# Mutating a minibinder against a Bacteroidota CHAT domain-containing protein

Target, a CHAT domain-containing protein from Bacteroidota (possibly a single domain): MIQIIISIDPSTKFLFEIIEKLSSKGIEYNLTEIHPNEESYRTSFENISNFDKNSIILFFGHGQSNQLYGGESPDSFTKKPFIRLNEMSIFQEQYLFLLACDSASLIKSSFRMSKTIKSIGFGALPTSIEEIENDKKLSLEGISVQTIEDFKKTIVDTVSNALLISTKDFIHLKDYLILLVDKKINDAVLLKNDRNLADLLYRMRNEMVVY

Starting minibinder: GISKEEVRELLENLYERFAGSGLAPLFEQLYRLFNIEDDVEYIIDFVKQMAILVDEYGPEEVEEILLN

Modelled complex:
């Protein structure tokens, strides 16, 4: 069973396009939405703790090296840690795809305590100019809003297509995703003449990990 | 660690495997870029990924992924 977890946040709204693409192609899944309130955090955590073995778990949201975040409402509910490093044992005998900033580090730090079959994580995934300017690992200058939007669209396109290819073969998901991202890096240089986009995609490509 | 000459050889081998396919324009573009660009690491990585997947899953699988 595919289990989709999405943190409800203005900056993650574009990730619903991945879910819509899966639905439009007839892919069956359960959806857990982590809304920006204490009750939703608690009930979502309990729901995840009951996922069956061999589930394919897709997390769409924010993260850091030591935690995944739940939903946020900027004026009324500041996002909080949803699953901390010491809570990663909640994932047992499942496939894990964590589309969240620095989830690569989280997986690396926790892979011995969580007994996942295969886990995929990411490095930097900036979705705003502010995030790029504040990210010490990024060295992009003069990045445009259009490049950020194209980066977000490319994430949607590559992740959704990789998931559609690998719904019955999740073991190979990263291999397919890397190939699709490599194609988009080439397109960014040749078709868009946008070197900043190519650099963002290349970094995402190289910081992606599997355990 | 792979030399430019080794990458060129991989690219030529892939081009032959996909000759007459919808991917021929892609390989022509990659070959041209590889010969004129100063920063070719993304091309090298793409060629290596394609070669790995062709060896693992066959050229028809890779073509289907890249054309769809």
């Amino acid at each position: 069973m595919i289990q989709i977890i999405i943190s409800i946040d203005p900056s993650t709204k574009f990730l619903f396009e991945i879910i819509e693409k899966l639905s439009s192609k007839g892919i069956e899944y359960n959806l857990t939405e982590i809304h920006p309130n204490e009750e939703s955090y608690r009930t979502s955590f309990e729901n995840i703790s009951n996922f069956d073995k061999n589930s394919i778990i897709l997390f769409f949201g924010h993260g850091q090296s030591n935690q995944l975040y739940g939903g946020e409402s900027p004026d009324s509910f500041t996002k909080k840690p949803f699953i901390r490093l010491n809570e990663m044992s909640i994932f047992q005998e499942q496939y894990l795809f964590l589309l969240a900033c620095d989830s690569a580090s989280l997986i690396k730090s926790s892979f011995r305590m969580s007994k996942t079959i295969k886990s995929i994580g990411f490095g930097a995934l900036p979705t705003s100019i502010e995030e790029i300017e504040n990210d010490k690992k990024l060295s992009l200058e003069g990045i445009s809003v259009q490049t950020i939007e194209d980066f977000k669209k490319t994430i949607v396109d590559t992740v959704s297509n990789a998931l559609l290819i690998s719904t019955k073969d999740f073991i190979h998901l990263k291999d397919y995703l890397i190939l699709l991202v490599d194609k988009k890096i080439n397109d960014a240089v040749l078709l868009k003449n946008d070197r900043n986009l190519a650099d963002l995609l290349y970094r995402m490509r190289n910081e992606m990990v599997v355990y | 660690g792979i030399s430019k000459e080794e990458v060129r050889e991989l690219l030529e081998n892939l081009y032959e495997r996909f000759a007459g396919s919808g991917l021929a324009p892609l390989f022509e573009q990659l070959y041209r870029l590889f010969n004129i660009e100063d920063d070719v690491e993304y091309i090298i990585d793409f060629v290596k990924q394609m070669a790995i997947l062709v060896d693992e899953y066959g050229p028809e699988e890779v073509e289907e992924i890249l054309l769809n």

All structures and binding outcomes described here came from computation, not from experiment.

## Step 1: D45E, L53K, E61K and I65L

On binder helix 3, D45 engaged target Y202 and R205, and L53 touched target D175 and L179. On helix 4, E61 hydrogen-bonded to target Y176, and I65 covered target I165, Y176, L179 and L180. The variant scored below the starting design, which remained the parent sequence. Binder E45 kept the salt bridge to R205 but left Y202, and L65 missed both leucines, so reduced packing may have contributed.

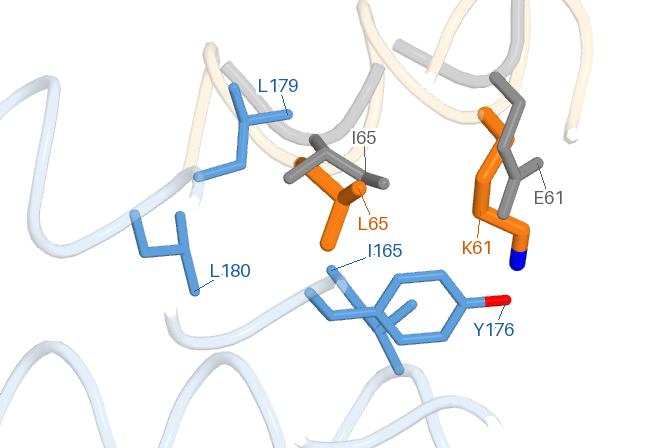
I65L and E61K beside target I165, Y176, L179 and L180, with old side chains gray, new ones orange and target residues blue. Only one of the repeated predictions is pictured each time, with dashes for its possible hydrogen bonds; some don't hold up in repeat predictions, and the text doesn't count them.

## Step 2: Q29L and Y57T

Binder Q29, on helix 2, rested against target L190, while Y57, on helix 3, hydrogen-bonded to target H172 and D175. The pair was predicted to be severely damaging. Leucine still reached L190, but threonine touched only target Y176 and was probably too short to replace the tyrosine's hydrogen bonds.

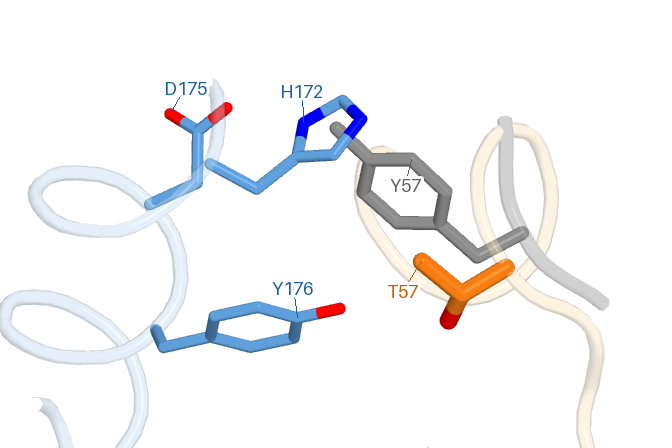
Y57T with target H172, D175 and Y176.

## Step 3: L30N and L33M

On binder helix 2, L30 grazed target N186 and L33 lay against target L190. These mutations were computed to be unfavorable. Asparagine hydrogen-bonded to N186 and methionine retained L190, so the local contacts did not explain the result. Farther away, binder D45 lost its salt bridge to target R205.

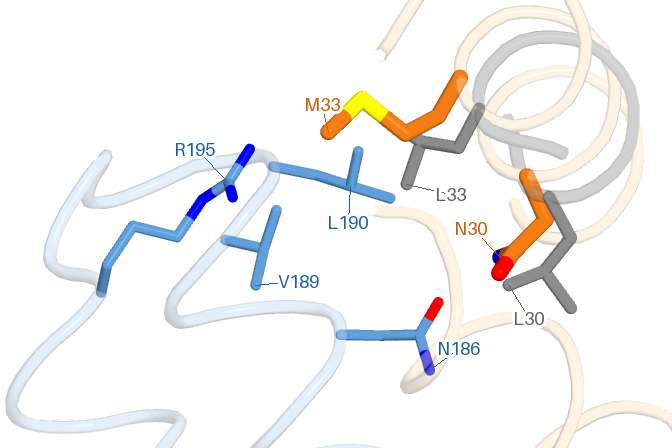
L33M and L30N near target N186, V189, L190 and R195.

## Step 4: L26Y, Y42M, Y57N and I65W

Binder L26, on helix 2, skimmed target N186, and Y42, on helix 3, met target I185, V189 and Y202. Binder Y57 held target H172 and D175, and I65 covered the patch around target Y176. The variant was predicted to bind worse. Although Y26 added packing, N57 had no stable partner and W65 missed target L179 and L180, which plausibly outweighed the addition.

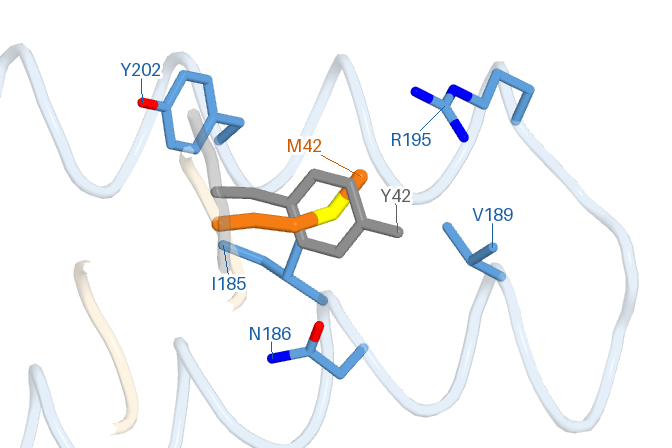
Y42M among target I185, N186, V189, R195 and Y202.

## Step 5: L26F, L33Q, F46W and Q49Y

Binder L26 and L33 lay by target N186 and L190, respectively. On helix 3, F46 contacted target L179, D182, K183 and N186, while Q49 hydrogen-bonded to the target's D175 backbone and touched I178 and L179. A large predicted loss followed. The binder could not be placed reliably, so crowding by the bigger aromatic side chains was only a conjecture.

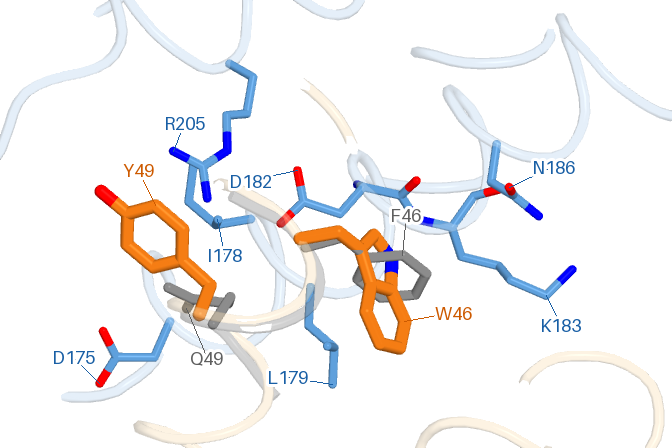
Q49Y and F46W, overlaid on the parent's pose, with target D175, I178, L179, D182, K183, N186 and R205.

## Step 6: L33T, N35E, L53V and I65V

Binder L33 touched target L190, binder L53 and I65 shared target L179, and N35, on helix 2, had no lasting partner. The combination scored above the parent sequence and replaced it. The smaller T33, V53 and V65 preserved most of the packing, and E35 stayed unengaged. No new contact explained the gain. The salt bridges from binder E37 to target R195 and binder D45 to target R205 disappeared, suggesting that neither was essential.

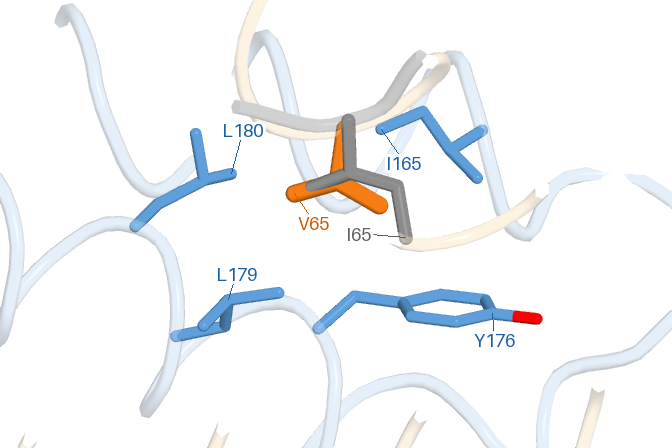
I65V against target I165, Y176, L179 and L180.

## Step 7: L26Q, Y42M, K48Q and Q49H

Binder L26 now touched target K183, and Y42 met target I185, N186 and V189. Binder K48 was free of the target, while Q49 held the target's D175 backbone. The set was computed to be unfavorable. Histidine kept that hydrogen bond, and M42 met target I185 and Y202. However, Q26 drew back from K183, and binder F46 and M50 lost target L179, possibly leaving that hydrophobic residue less buried.

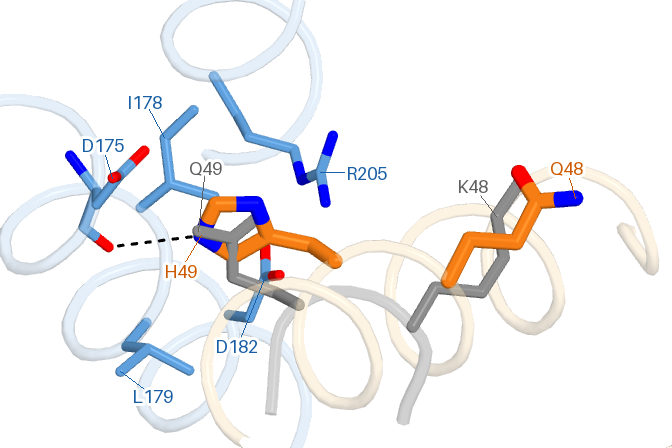
Q49H and K48Q near target D175, I178, L179, D182 and R205.

## Step 8: L30F, D39T, D45P and Q49N

Binder L30 brushed target N186 and L190, and loop residue D39 formed a salt bridge with target R195. Binder D45 and Q49 hydrogen-bonded to target Y202 and D175, respectively. The variant scored far below the parent sequence. F30 leaned on N186, but all three of those polar links vanished. Proline, which lacks a backbone NH, may also have disturbed helix 3.

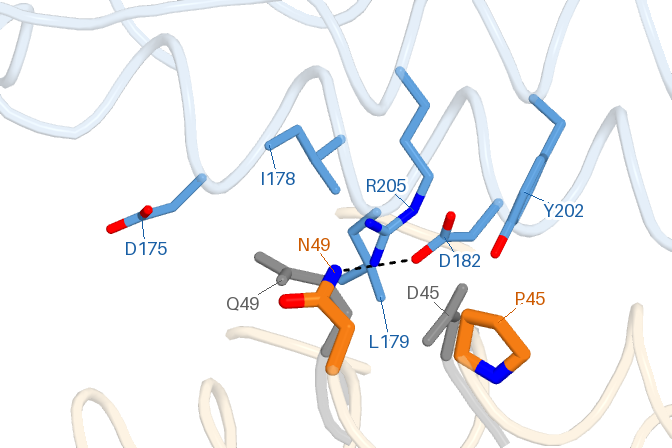
Q49N and D45P with target D175, I178, L179, D182, Y202 and R205.

## Step 9: L30Q, Q49Y, V62G and L66F

Binder L30 and V62 made only glancing contacts, Q49 held the target's D175 backbone, and L66, on helix 4, met target L179 and K183. This design was predicted to bind much worse. No trustworthy complex emerged, as with the earlier Q49Y variant. Tyrosine may have fitted poorly, although glycine could also have loosened helix 4.

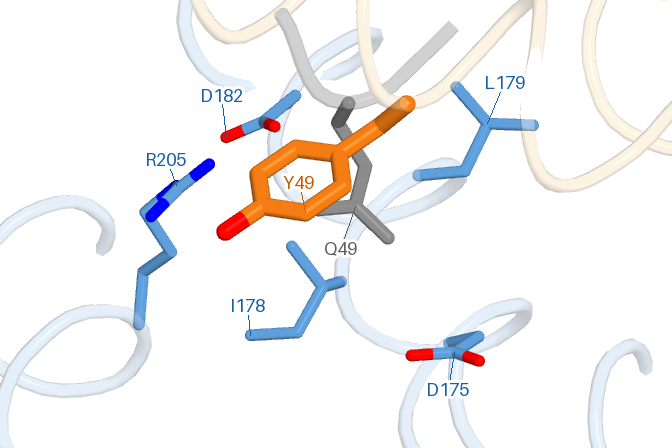
Q49Y, superimposed on the parent's pose, beside target D175, I178, L179, D182 and R205.

## Step 10: F46M and E61K

Binder F46 sat against target L179, D182, K183 and N186, while E61 only skirted target I165 and Y176. The pair brought a predicted gain and was carried forward. Methionine kept the ring's partners, and lysine settled against Y176. A flexible chain may have suited the partly polar surface facing position 46, and lysine's methylenes could cover the aromatic ring, but neither mutation was tested alone.

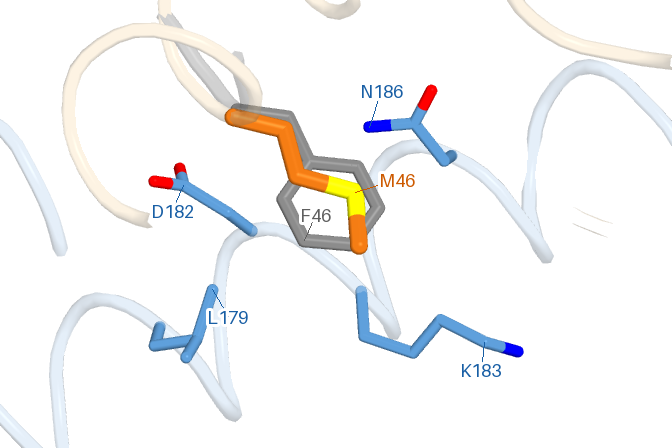
F46M facing target L179, D182, K183 and N186.

## Step 11: E37L, Y42M, V62A and N68M

Binder Y42 contacted target N186, V189 and L190, whereas E37 on helix 2, V62 on helix 4 and the terminal N68 had no steady partners. The set was computed to be favorable and became the parent sequence. L37 reached target V189 and R195, M42 shifted to target Y202, A62 grazed target L179, and M68 covered target N161, L164 and I165. New hydrophobic contact at both ends of the interface was a likely reason. Y42M had also appeared in two predicted losses, leaving its own contribution unclear.

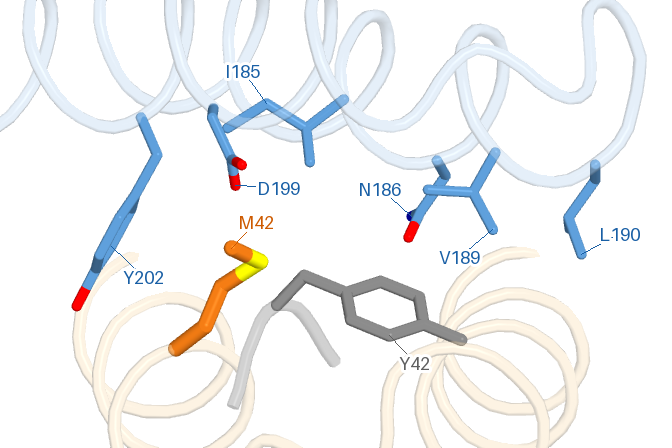
Y42M with target I185, N186, V189, L190, D199 and Y202.

## Step 12: L26V, Q49S, Y57N and K61W

Binder L26 lightly touched target N186, Q49 and Y57 both hydrogen-bonded to target D175, and K61 lay on target Y176. The mutations were predicted to be damaging. V26 disengaged and W61 kept Y176, while S49 and N57 bonded instead to target R205 and Y176, respectively. Those bonds apparently did not compensate for leaving D175, and binder E56 came close enough to that aspartate to suggest repulsion.

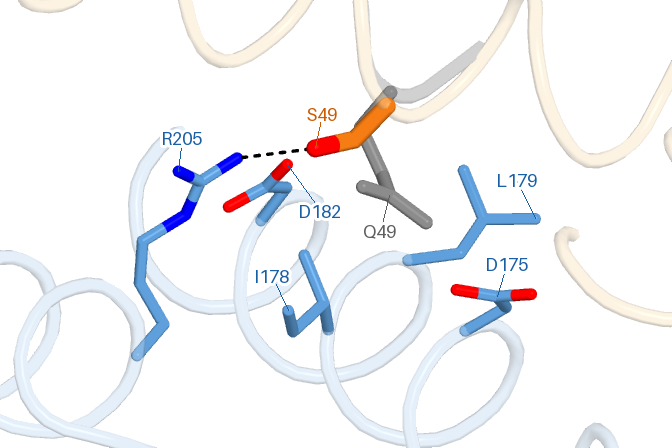
Q49S near target D175, I178, L179, D182 and R205.

## Step 13: L30V and Q49N

Binder L30 skimmed target N186, and Q49 combined its backbone bond with packing against target I178 and L179. The result was a predicted loss. V30 gained a backbone hydrogen bond with N186, and N49 still bonded to target D175 but no longer reached L179. Glutamine's extra methylene may therefore have mattered, though binder L66 also lost its packing against target K183.

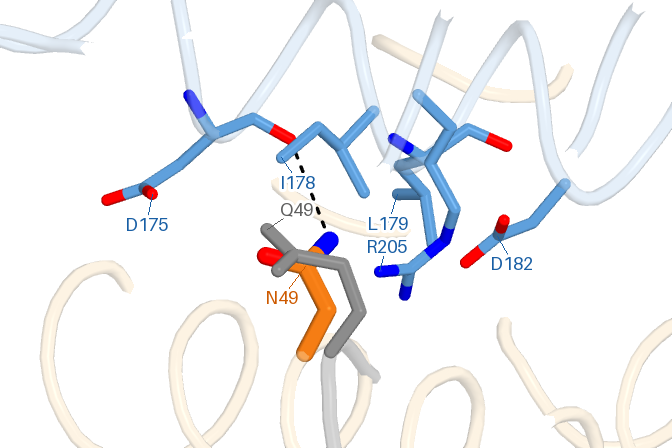
Q49N beside target D175, I178, L179, D182 and R205.

## Step 14: V53L and M68Q

Binder V53 touched target D175 and L179, and M68 lay across target N161, L164 and I165. The variant scored below the parent sequence. Leucine kept valine's partners, while glutamine traded L164 for target L180. Binder E56 again approached target D175, so either charge repulsion or the more polar terminus could have been responsible.

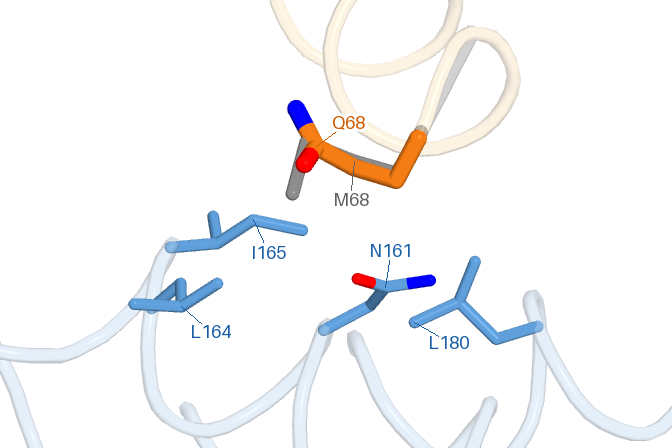
M68Q with target N161, L164, I165 and L180.

## Step 15: E41Y, D45F, M50Y and Y57W

Along binder helix 3, E41 grazed target Y202, D45 hydrogen-bonded to it, M50 touched target L179, and Y57 bonded to target H172 and D175. The set was computed to be strongly unfavorable. Without a dependable model of the complex, excess bulk and lost hydrogen-bonding groups remained only plausible causes.

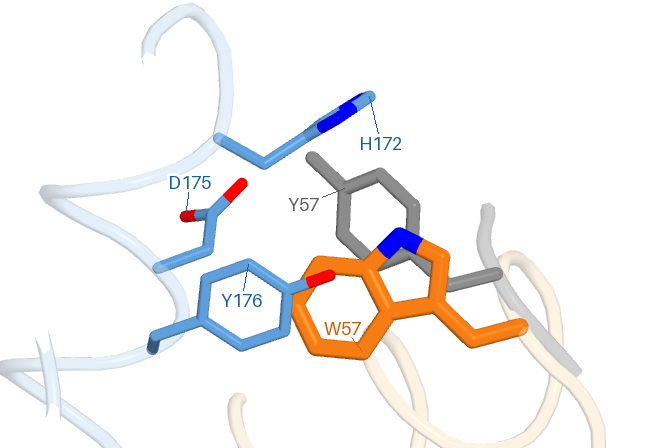
Y57W near target H172, D175 and Y176.

## Step 16: L30N and A51L

Binder L30 scarcely reached target N186, and A51, on helix 3, had no stable target contact. The pair was predicted to be advantageous and was kept. N30 hydrogen-bonded to N186, L51 stayed off the target, and binder L37 gained a backbone bond with target R195. Pairing two amides plausibly helped, but the same bond had accompanied a loss in step 3, so the surrounding sequence or A51L probably mattered too.

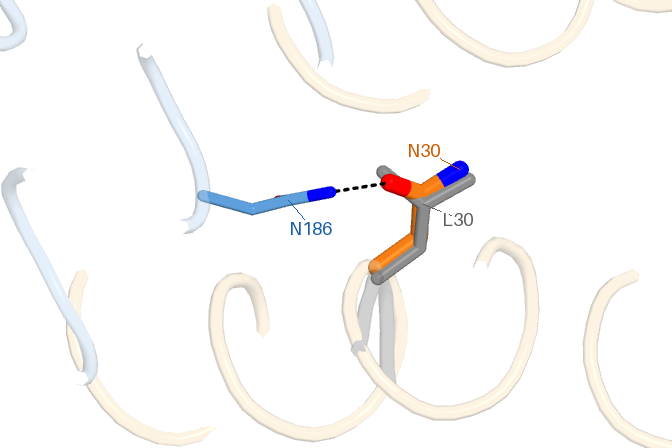
L30N beside target N186.

## Step 17: Q29A and M68Q

Binder Q29 rested on target N186 and L190, and M68 on target N161, L164 and I165. The variant scored about level with the parent sequence, which was retained. Alanine gave up L190 and glutamine gave up L164, suggesting that both contacts were dispensable. This made V53L the likelier cause of the loss in step 14.

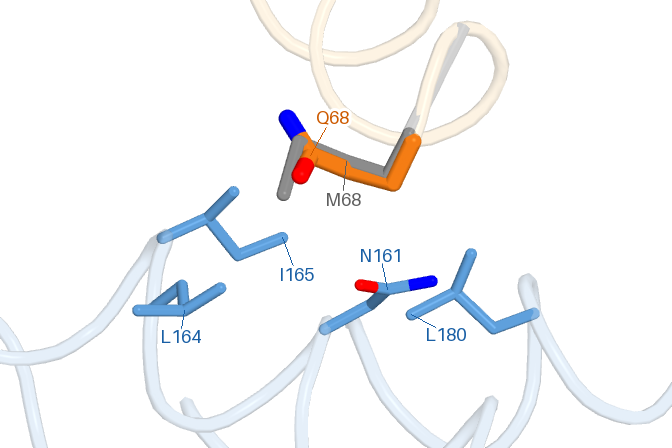
M68Q against target N161, L164, I165 and L180.

## The resulting design and the target's preferences

The best design came from step 16, incorporated the mutations of steps 6, 10 and 11, and was predicted to bind far better than the start.

Final sequence: GISKEEVRELLENLYERFAGSGLAPLFEQNYRTFEILDDVEMIIDMVKQMLIVVDEYGPEKAEEVLLM

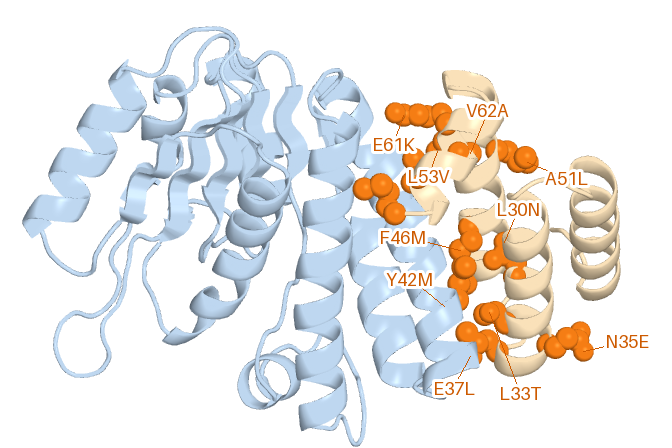
The whole final complex, with the target pale blue, the binder pale orange and side chains that differ from the start as orange spheres.

The predictions favored glutamine at binder position 49 and tyrosine at 57, both long enough to pack while hydrogen-bonding around target D175. Every variant replacing either scored below its parent sequence, though always with other mutations present. In the best design, binder N30 and T33 also offered small polar partners to target N186, and binder D45 bonded to target Y202 and R205.

Around these bonds, the models favored moderately sized nonpolar side chains. Binder M50, V53, V65 and L66 surrounded target L179, binder M42 and M46 lay against target Y202 and D182, respectively, and binder L37 covered target V189. Positions 29 and 68 appeared more permissive.

The predictions argued against combinations that loaded helix 3 with larger aromatics, put proline or glycine in a helix, enlarged positions 53 or 65, or brought an acidic side chain near target D175.